# Side-chain replacements in an antibody Fv directed at HPr

The target, an HPr family phosphocarrier protein from Bacillota: MVRQIKLTQDQVQKFVSVTSKCDFDIDIYYNRYIVDAKSFLGVYGLDFSKSLAVSYEGYNQELEELLGDLAVAC

The starting antibody Fv: VH: QVQLVQSGAEVKKPGSSVKVSCKASGGSFSRDAFSWVRQAPGQGLEWMGRIIVIFDVINYAQKFQGRVTITADKSTSTAYMELSSLRSEDTAVYYCARILDSPENFSLAFHYWGQGTLVTVSS VL: DIQMTQSPSSVSASVGDRVTITCRASQGVSNMFAWYQQTPGKAPKLLIYAASNLFSGVPSRFSGSGSGTDFTLTISSLQPEDFATYYCQQSFYLPSTFGPGTKVDIK

Modelled complex:
């Protein structure tokens, strides 16, 4: 599953709190890097002016709600 | 177990540069962030900048923009701060501080500090 | 830049006293806020992170409260080792900024 989102600095704390509850890996693709979405400093280091690709295999209701709220219309 | 050891005191002339090292042990160097903070004699704490090591994401305080360079060397687990065009008002103790990438560090607090490096700028 | 003010700038107190230090940020900084202790000649040490969380190894007589713009550090029963300067810090906005410090002296 890959979701496109827009994240702002003030949303990072909530974002990581949700991703950290998931029992599966969640990756953010950013330039040439793969970022652990459970890493607080990793997510803080992202360029928030860009949309982000979030990649994962698994299901968590809170994660789906969060990503839906952050989704970029495609 | 987390330890930050800084390079020794330096005496510099105005117009020169200084590069302070901060050797980190313990933890995961490449996942953490390092800030540089200085303290002039009898004064408070002044944040200079920060590097988030994993992506070389570097932010400088505007006051130091153009004079400060912050780097990290993953192979030696060492952070560096270089300050150029030194003036007498740059006389201070320079601290490195480590921000751990842990569940508890959502506030970006400085968990561990180096011992400080006195830089004296005099003619 | 976010201005941080601290009150009082200094306090003389006796062992066993309750000491309260306040810090105000010029804009809301959420809970991205910390308190540090610095004894003369030494590096600062973290006391409180995320406004109210006690850092590992810090005595329970230290507590922090507040959010947004107004924050408080409390020492419930002052001990001889607590005579130091205390700094608040916000990390929500860049550049991160510190308060001017509060010196706690023995009476």
């Amino acid at each position: 599953m890959v979701r496109q989102i827009k994240l702002t600095q003030d949303q990072v704390q909530k974002f990581v709190s949700v991703t950290s509850k998931c029992d599966f890996d969640i990756d953010i693709y950013y330039n040439r890097y793969i970022v652990d979405a459970k890493s607080f400093l990793g997510v803080y280091g992202l360029d928030f002016s860009k949309s982000l690709a979030v990649s994962y295999e698994g299901y968590n209701q809170e994660l789906e709600e969060l990503l839906g709220d952050l989704a970029v219309a495609c | 177990q987390v330890q930050l050891v800084q390079s020794g005191a330096e005496v510099k002339k105005p117009g020169s540069s200084v590069k302070v090292s901060c050797k980190a042990s313990g933890g995961s160097f490449s996942r953490d962030a390092f800030s540089w903070v200085r303290q002039a004699p009898g004064q408070g704490l002044e944040w200079m900048g920060r590097i988030i090591v994993i992506f070389d994401v570097i932010n400088y305080a505007q006051k130091f923009q153009g004079r400060v360079t912050i780097t990290a060397d993953k192979s030696t687990s060492t952070a560096y701060m270089e300050l150029s065009s030194l003036r007498s008002e740059d006389t201070a103790v320079y601290y490195c501080a480590r921000i751990l990438d842990s569940p508890e560090n959502f506030s970006l607090a400085f968990h561990y500090w180096g011992q400080g490096t006195l830089v004296t700028v005099s003619s | 830049d976010i201005q941080m003010t601290q009150s009082p700038s200094s306090v003389s107190a006796s062992v066993g006293d309750r000491v309260t230090i306040t810090c105000r940020a010029s804009q809301g900084v959420s809970n991205m806020f910390a308190w540090y202790q610095q004894t003369p000649g030494k590096a600062p040490k973290l006391l409180i992170y995320a406004a109210s969380n006690l850092f590992s190894g810090v005595p329970s007589r230290f507590s922090g409260s507040g959010s947004g713009t107004d924050f408080t550090l409390t020492i419930s029963s002052l001990q001889p080792e607590d005579f130091a300067t205390y700094y608040c810090q916000q990390s929500f906005y860049l550049p991160s900024t510190f308060g001017p410090g509060t010196k706690v002296d023995i009476k």

The site comprises helical target residues Gln9, Asp10, Gln13, Val16, Ser17, Phe40, Leu41, Gly42, Tyr44 and Gly45, strand residues Ile34, Val35 and Asp36, and loop residue Ser39. All structures and binding effects described here are computed, and none is measured.

Antibody residues are labelled heavy or light and numbered sequentially along each chain. Each candidate is made from, and compared with, the parent, meaning the best design so far.

## 1. Heavy p.Asp101Gln

Heavy Asp101, in CDR-H3, hydrogen-bonds to target Ser39 and the backbone of Phe40 and Leu41. With glutamine, the candidate is predicted to bind worse and is discarded. No reliable pose emerges. A short carboxylate suits the backbone NH groups at the start of a helix, and a longer, neutral amide probably substitutes poorly.

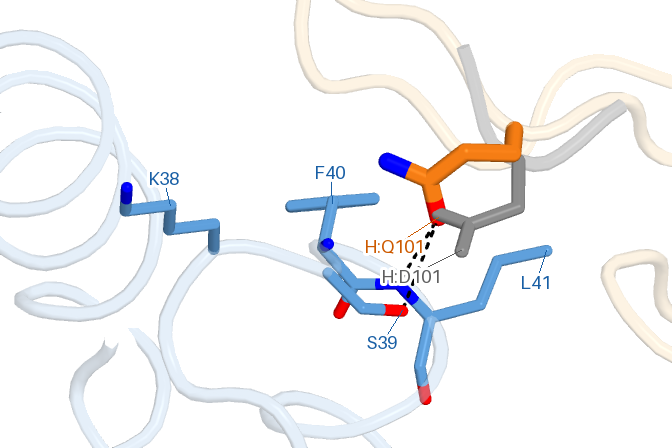
Heavy p.Asp101Gln, with the old side chain gray, the new one orange, and target Lys38, Ser39, Phe40 and Leu41 blue. In every panel, a dashed line is a polar contact in that particular model; only those that persist from model to model count as bonds in the text.

## 2. Heavy p.Leu108Gly

Heavy Leu108, also in CDR-H3, rests against target Phe40 and Tyr44. Glycine is predicted to weaken binding, so the parent stands. The pose is uncertain, but removing the side chain plausibly sacrifices hydrophobic contact and loosens the loop.

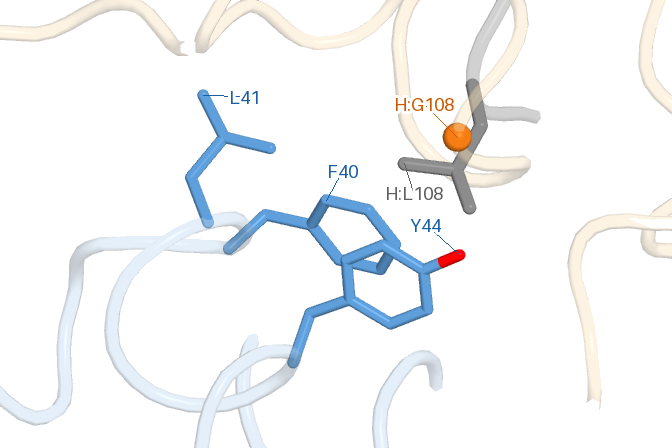
Heavy p.Leu108Gly beside target Phe40, Leu41 and Tyr44.

## 3. Heavy p.Ile52Trp

In CDR-H2, heavy Ile52 contacts target Leu41. The tryptophan candidate is a poorer predicted binder and is dropped. It cannot be placed with confidence; the indole may be too large for the space around Leu41.

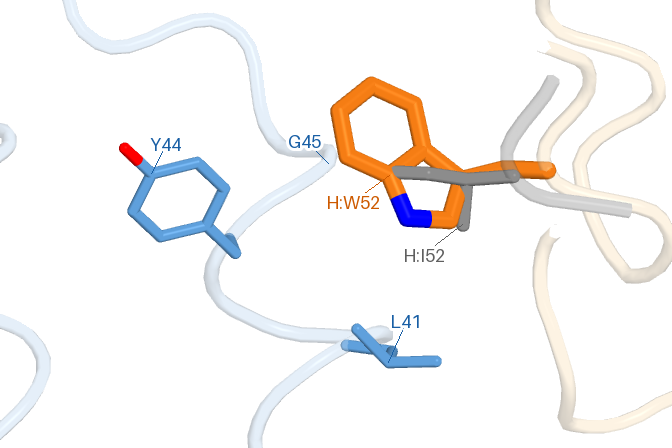
Heavy p.Ile52Trp near target Leu41, Tyr44 and Gly45.

## 4. Heavy p.Ala33Ile

Heavy Ala33, in CDR-H1, meets target Leu41 with its methyl group. Isoleucine is predicted to be very harmful, and alanine stays. No dependable complex is obtained, and crowding by the branched side chain is a likely cause.

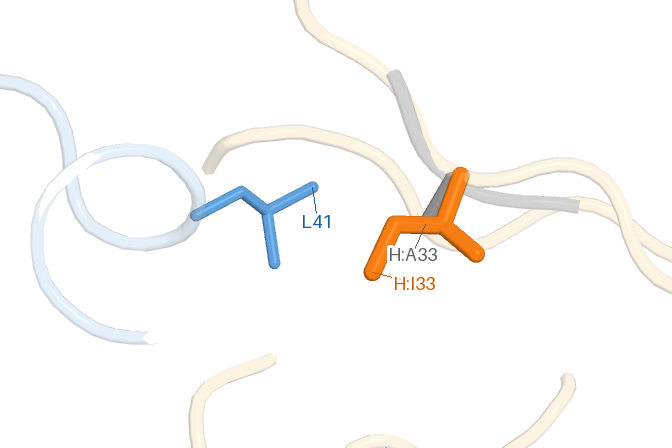
Heavy p.Ala33Ile next to target Leu41.

## 5. Heavy p.Phe106Leu

Heavy Phe106, in CDR-H3, lies against target Gln13 and Phe40. With leucine, the candidate is predicted to bind better and becomes the parent.

Heavy Leu106 keeps the Phe40 contact, reaches target Val16 and Ser17, and hydrogen-bonds through its backbone to Gln13. Light Met32 also gains contact with Gln13, although light Phe92 loses its backbone bond to target Gln9. The smaller, more flexible side chain seems to settle more closely against this helix.

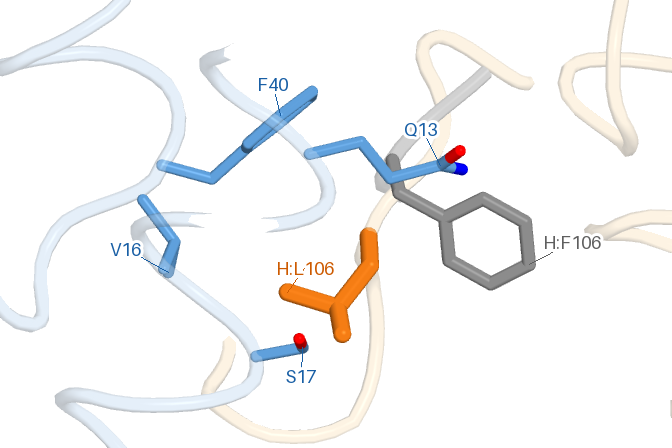
Heavy p.Phe106Leu among target Gln13, Val16, Ser17 and Phe40.

## 6. Heavy p.Leu108Val

Valine shortens heavy Leu108, which contacts target Phe40 and Tyr44. By the model, this candidate is less likely to bind, and the parent is retained.

Valine keeps both contacts, while light Met32 and the backbone of light Ser91 engage target Tyr44, and heavy Phe55 meets target Gly42. However, heavy Ala33 and Ile52 lose target Leu41, and heavy Val57 loses Gly45. In this parent, those losses may outweigh the gains.

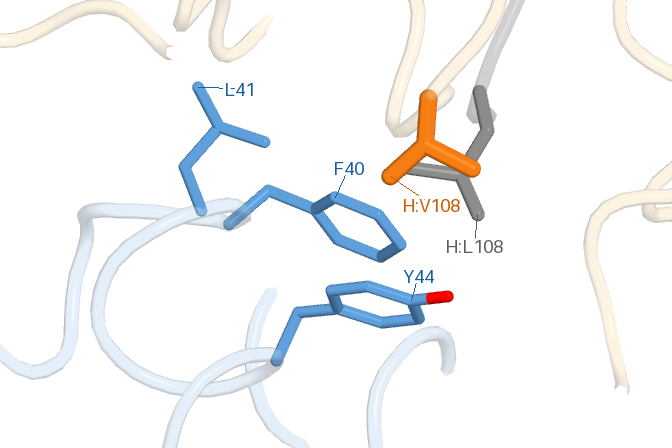
Heavy p.Leu108Val with target Phe40, Leu41 and Tyr44.

## 7. Heavy p.Asp101Trp

Tryptophan replaces the aspartate that bonds to target Ser39 and the backbone of Phe40 and Leu41. It is predicted to weaken binding greatly and is not kept. There is no trustworthy pose. Like glutamine, it removes the carboxylate, and its bulk probably compounds the loss.

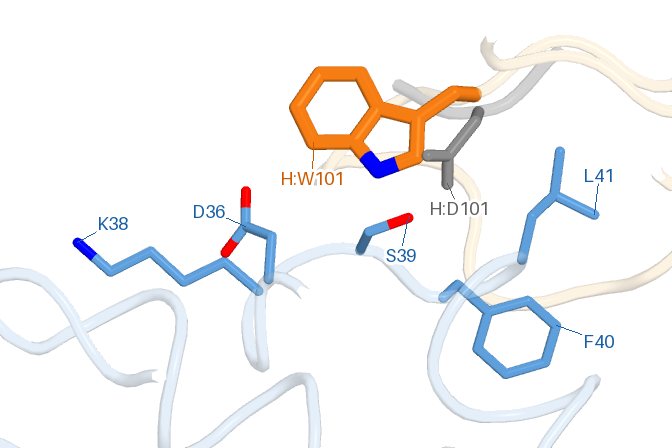
Heavy p.Asp101Trp near target Asp36, Lys38, Ser39, Phe40 and Leu41.

## 8. Light p.Phe92Tyr

Light Phe92, in CDR-L3, touches target Asp10. Tyrosine is predicted to be harmless but no improvement, so phenylalanine remains. The contact persists, and the hydroxyl gains no target partner.

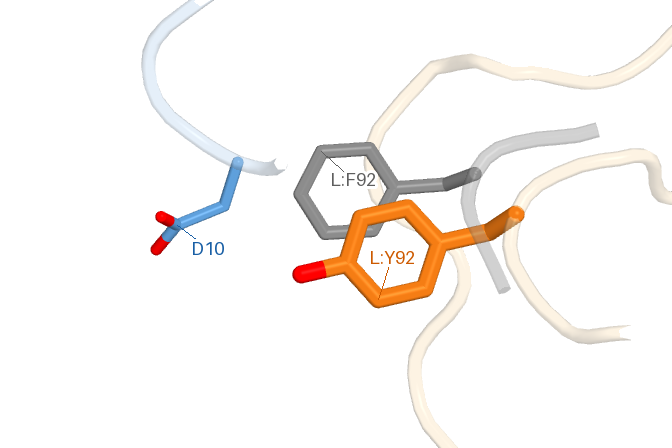
Light p.Phe92Tyr beside target Asp10.

## 9. Heavy p.Phe55Tyr/p.Ser107Thr and light p.Met32Glu/p.Ala50Asn

Heavy Phe55 (CDR-H2) contacts target Tyr33 and Val35, while heavy Ser107 (CDR-H3) grazes target Gln13 and Phe40. Light Met32 (CDR-L1) lies against those same two residues, and light Ala50 (CDR-L2) has no consistent contact. The candidate is a better predicted binder, and all four replacements pass into the new parent.

Heavy Tyr55 contacts target Val35 and Gly42 and hydrogen-bonds to the Asp36 backbone, whereas heavy Thr107 only brushes Phe40. Light Glu32 and Asn50 both hydrogen-bond to target Gln13, and light Phe92 regains its backbone bond to Gln9. Heavy Ala33 and Val57 lose their packing against target Leu41 and Gly45, respectively. The added hydrogen bonds may explain the gain, but no single replacement can be credited.

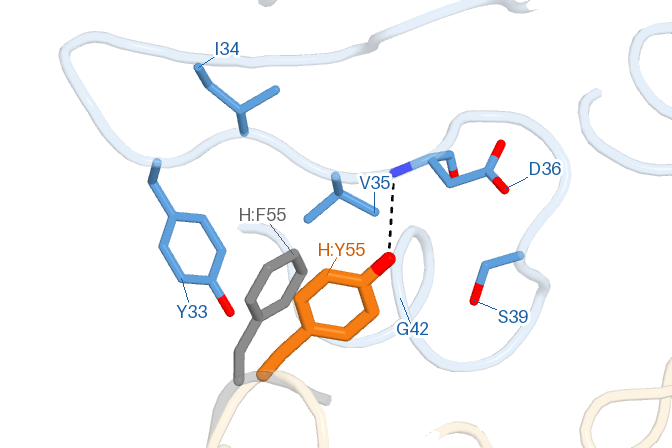
Heavy p.Phe55Tyr near target Tyr33, Val35, Asp36 and Gly42, with the old binder superposed on the new pose.

## 10. Heavy p.Tyr55Trp/p.Pro103Asn/p.Leu106Phe/p.Leu108Tyr

In the parent, heavy Tyr55 bonds to target Asp36, and heavy Pro103 skims target Ser20. Heavy Leu106 contacts target Gln13, Val16, Ser17 and Phe40, and heavy Leu108 contacts Phe40 and Tyr44. The combination is predicted to bind far worse and is set aside.

No credible pose results. Three larger aromatics may crowd the interface, and losing proline may relax CDR-H3, but these effects cannot be separated.

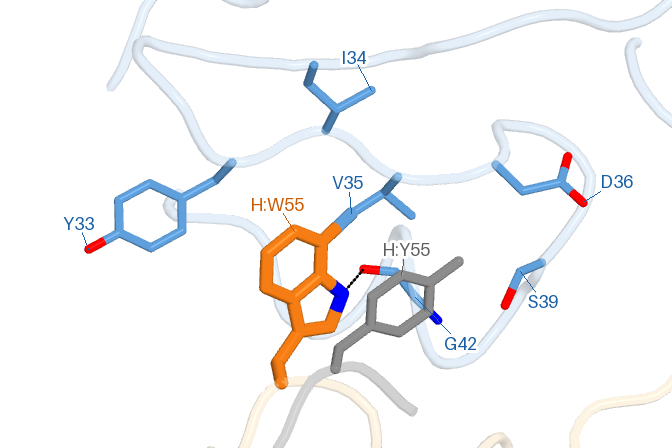
Heavy p.Tyr55Trp near target Tyr33, Val35, Asp36 and Gly42.

## 11. Heavy p.Tyr55Ala/p.Asp101Val/p.Thr107Tyr/p.Leu108Tyr

Heavy Tyr55 and Asp101 both hydrogen-bond to the target backbone. Heavy Thr107 only just reaches target Phe40, and heavy Leu108 sits against Phe40 and Tyr44. By the model, the candidate is much less likely to bind, leaving the parent in place.

The pose is again unresolved. Losing the aspartate fits the earlier results at that position, although the other replacements may also contribute.

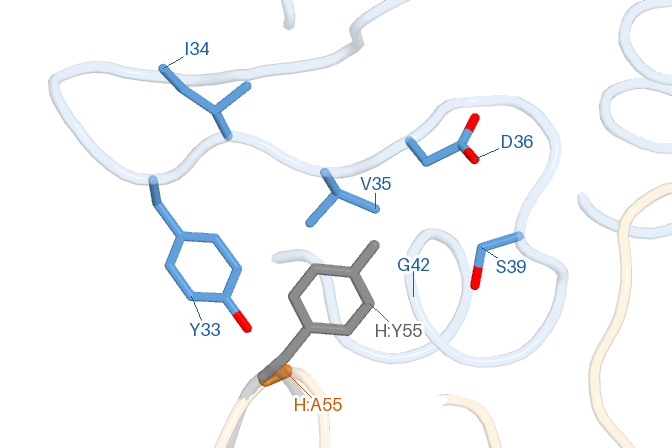
Heavy p.Tyr55Ala near target Val35, Asp36 and Gly42, with the variant superposed on the earlier design's pose.

## 12. Heavy p.Ile52Val

Valine trims one carbon from heavy Ile52, which contacts target Leu41. Predicted binding is essentially unchanged, and isoleucine is kept. The contact becomes marginal, suggesting that this position tolerates a little less volume more readily than the bulk of tryptophan.

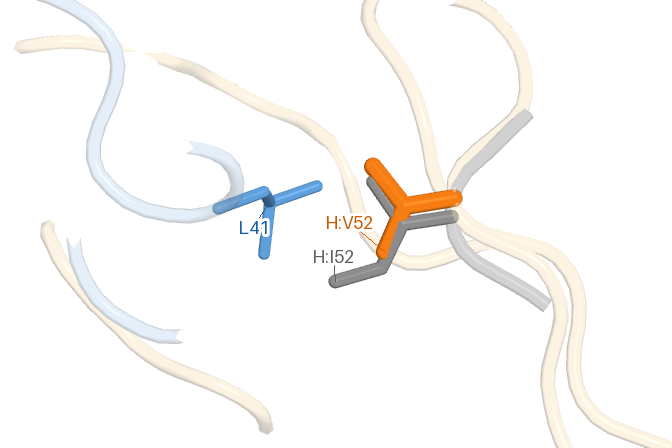
Heavy p.Ile52Val beside target Leu41.

## 13. Light p.Phe92Tyr

In the current parent, light Phe92 touches target Gln9 and Asp10 and bonds to Gln9 through its backbone. Tyrosine is again predicted to be neutral and is not adopted. It preserves these contacts and adds a hydrogen bond to Asp10, which perhaps only replaces one to water.

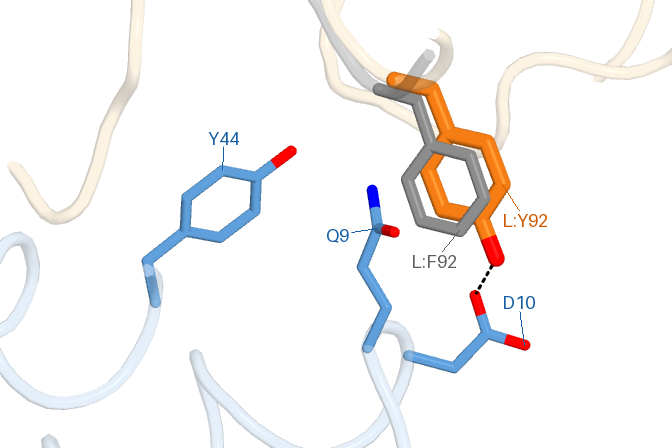
Light p.Phe92Tyr with target Gln9, Asp10 and Tyr44.

## 14. Heavy p.Ala33Phe

Heavy Ala33 now makes only slight contact with target Leu41. Phenylalanine is predicted to be harmful and is rejected. The ring reaches target Leu41 and Tyr44, but heavy Ile52 loses Leu41 and heavy Tyr55 loses its bond to Asp36. As suspected for isoleucine, added bulk appears to disturb neighbouring contacts.

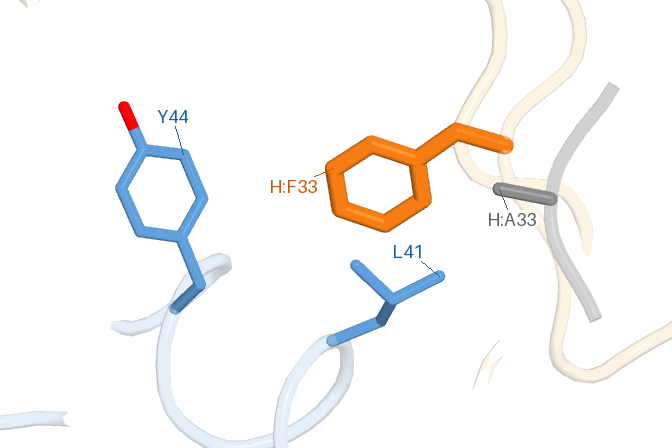
Heavy p.Ala33Phe near target Leu41 and Tyr44.

## 15. Heavy p.Ile99Gln

Heavy Ile99, in CDR-H3, presses against target Leu41. The glutamine candidate is a poorer predicted binder, so the parent is unchanged. Glutamine scarcely reaches Leu41, and its polar amide is probably a poor match for that hydrocarbon side chain.

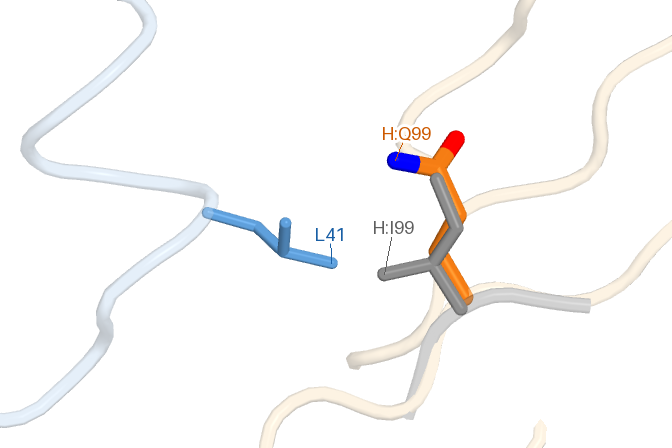
Heavy p.Ile99Gln beside target Leu41.

## 16. Heavy p.Leu108Val

Heavy Leu108 still contacts target Phe40 and Tyr44, and valine is now tried in the parent from candidate 9. The replacement is predicted to strengthen binding and is carried forward.

Heavy Val108 retains only the Tyr44 contact. Light Glu32 gives up its bond to target Gln13, bonds to Gln9 and Tyr44 instead, and packs against Tyr44. The shorter side chain may let Tyr44 approach the light chain, where glutamate offers a polar partner that methionine could not in candidate 6. This could explain the opposite outcomes, although the two parents also differ elsewhere.

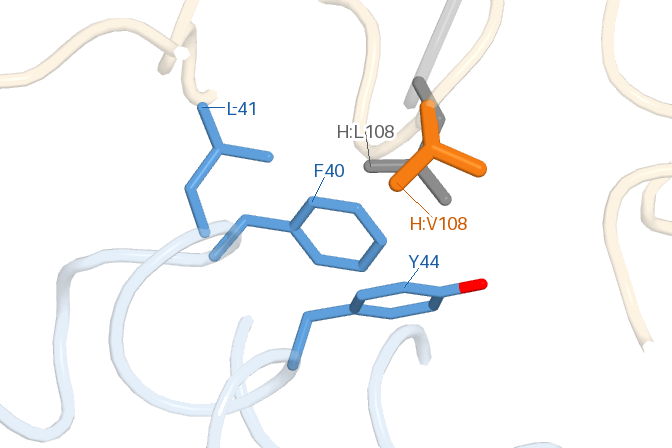
Heavy p.Leu108Val with target Phe40, Leu41 and Tyr44.

## The final design

Candidate 16 is the best overall and is predicted to bind far better than the starting Fv, with a confidently modelled interface. It carries heavy p.Phe55Tyr/p.Phe106Leu/p.Ser107Thr/p.Leu108Val and light p.Met32Glu/p.Ala50Asn.

Its sequence: VH: QVQLVQSGAEVKKPGSSVKVSCKASGGSFSRDAFSWVRQAPGQGLEWMGRIIVIYDVINYAQKFQGRVTITADKSTSTAYMELSSLRSEDTAVYYCARILDSPENLTVAFHYWGQGTLVTVSS VL: DIQMTQSPSSVSASVGDRVTITCRASQGVSNEFAWYQQTPGKAPKLLIYNASNLFSGVPSRFSGSGSGTDFTLTISSLQPEDFATYYCQQSFYLPSTFGPGTKVDIK

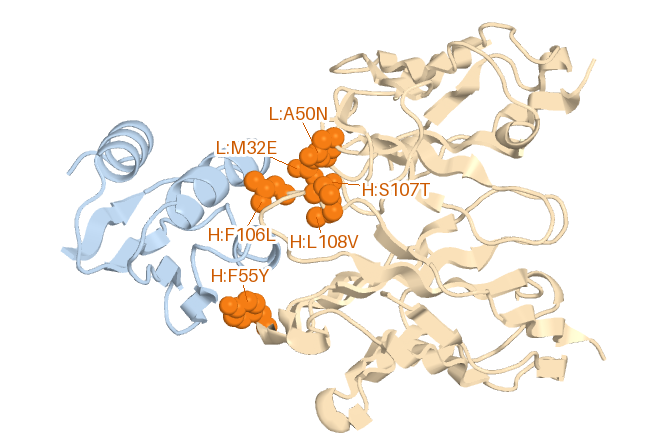
The final complex, with the target pale blue, the binder pale orange, and side chains that differ from the start as orange spheres.

## What the target asks of a binder

The predictions favor aspartate at heavy 101, bonding to target Ser39 and the backbone of Phe40 and Leu41. Around the Leu41 side chain, they favor aliphatic residues at heavy 52 and 99 and a small one at heavy 33. Leucine is preferred to phenylalanine at heavy 106, against target Val16, Ser17 and Phe40. At heavy 108, valine is favored beside target Tyr44 only in the later background, which includes light Glu32.

The preferred design also supplies polar partners, although their individual contributions are not isolated: heavy Tyr55 for the target Asp36 backbone, light Asn31 and Asn50 for Gln13, and light Glu32 for Gln9 and Tyr44. Phenylalanine and tyrosine serve equally at light 92.

The predictions argue against replacing heavy Asp101, adding bulk at heavy 33 or 52, placing polar glutamine at heavy 99, or reducing heavy 108 to glycine.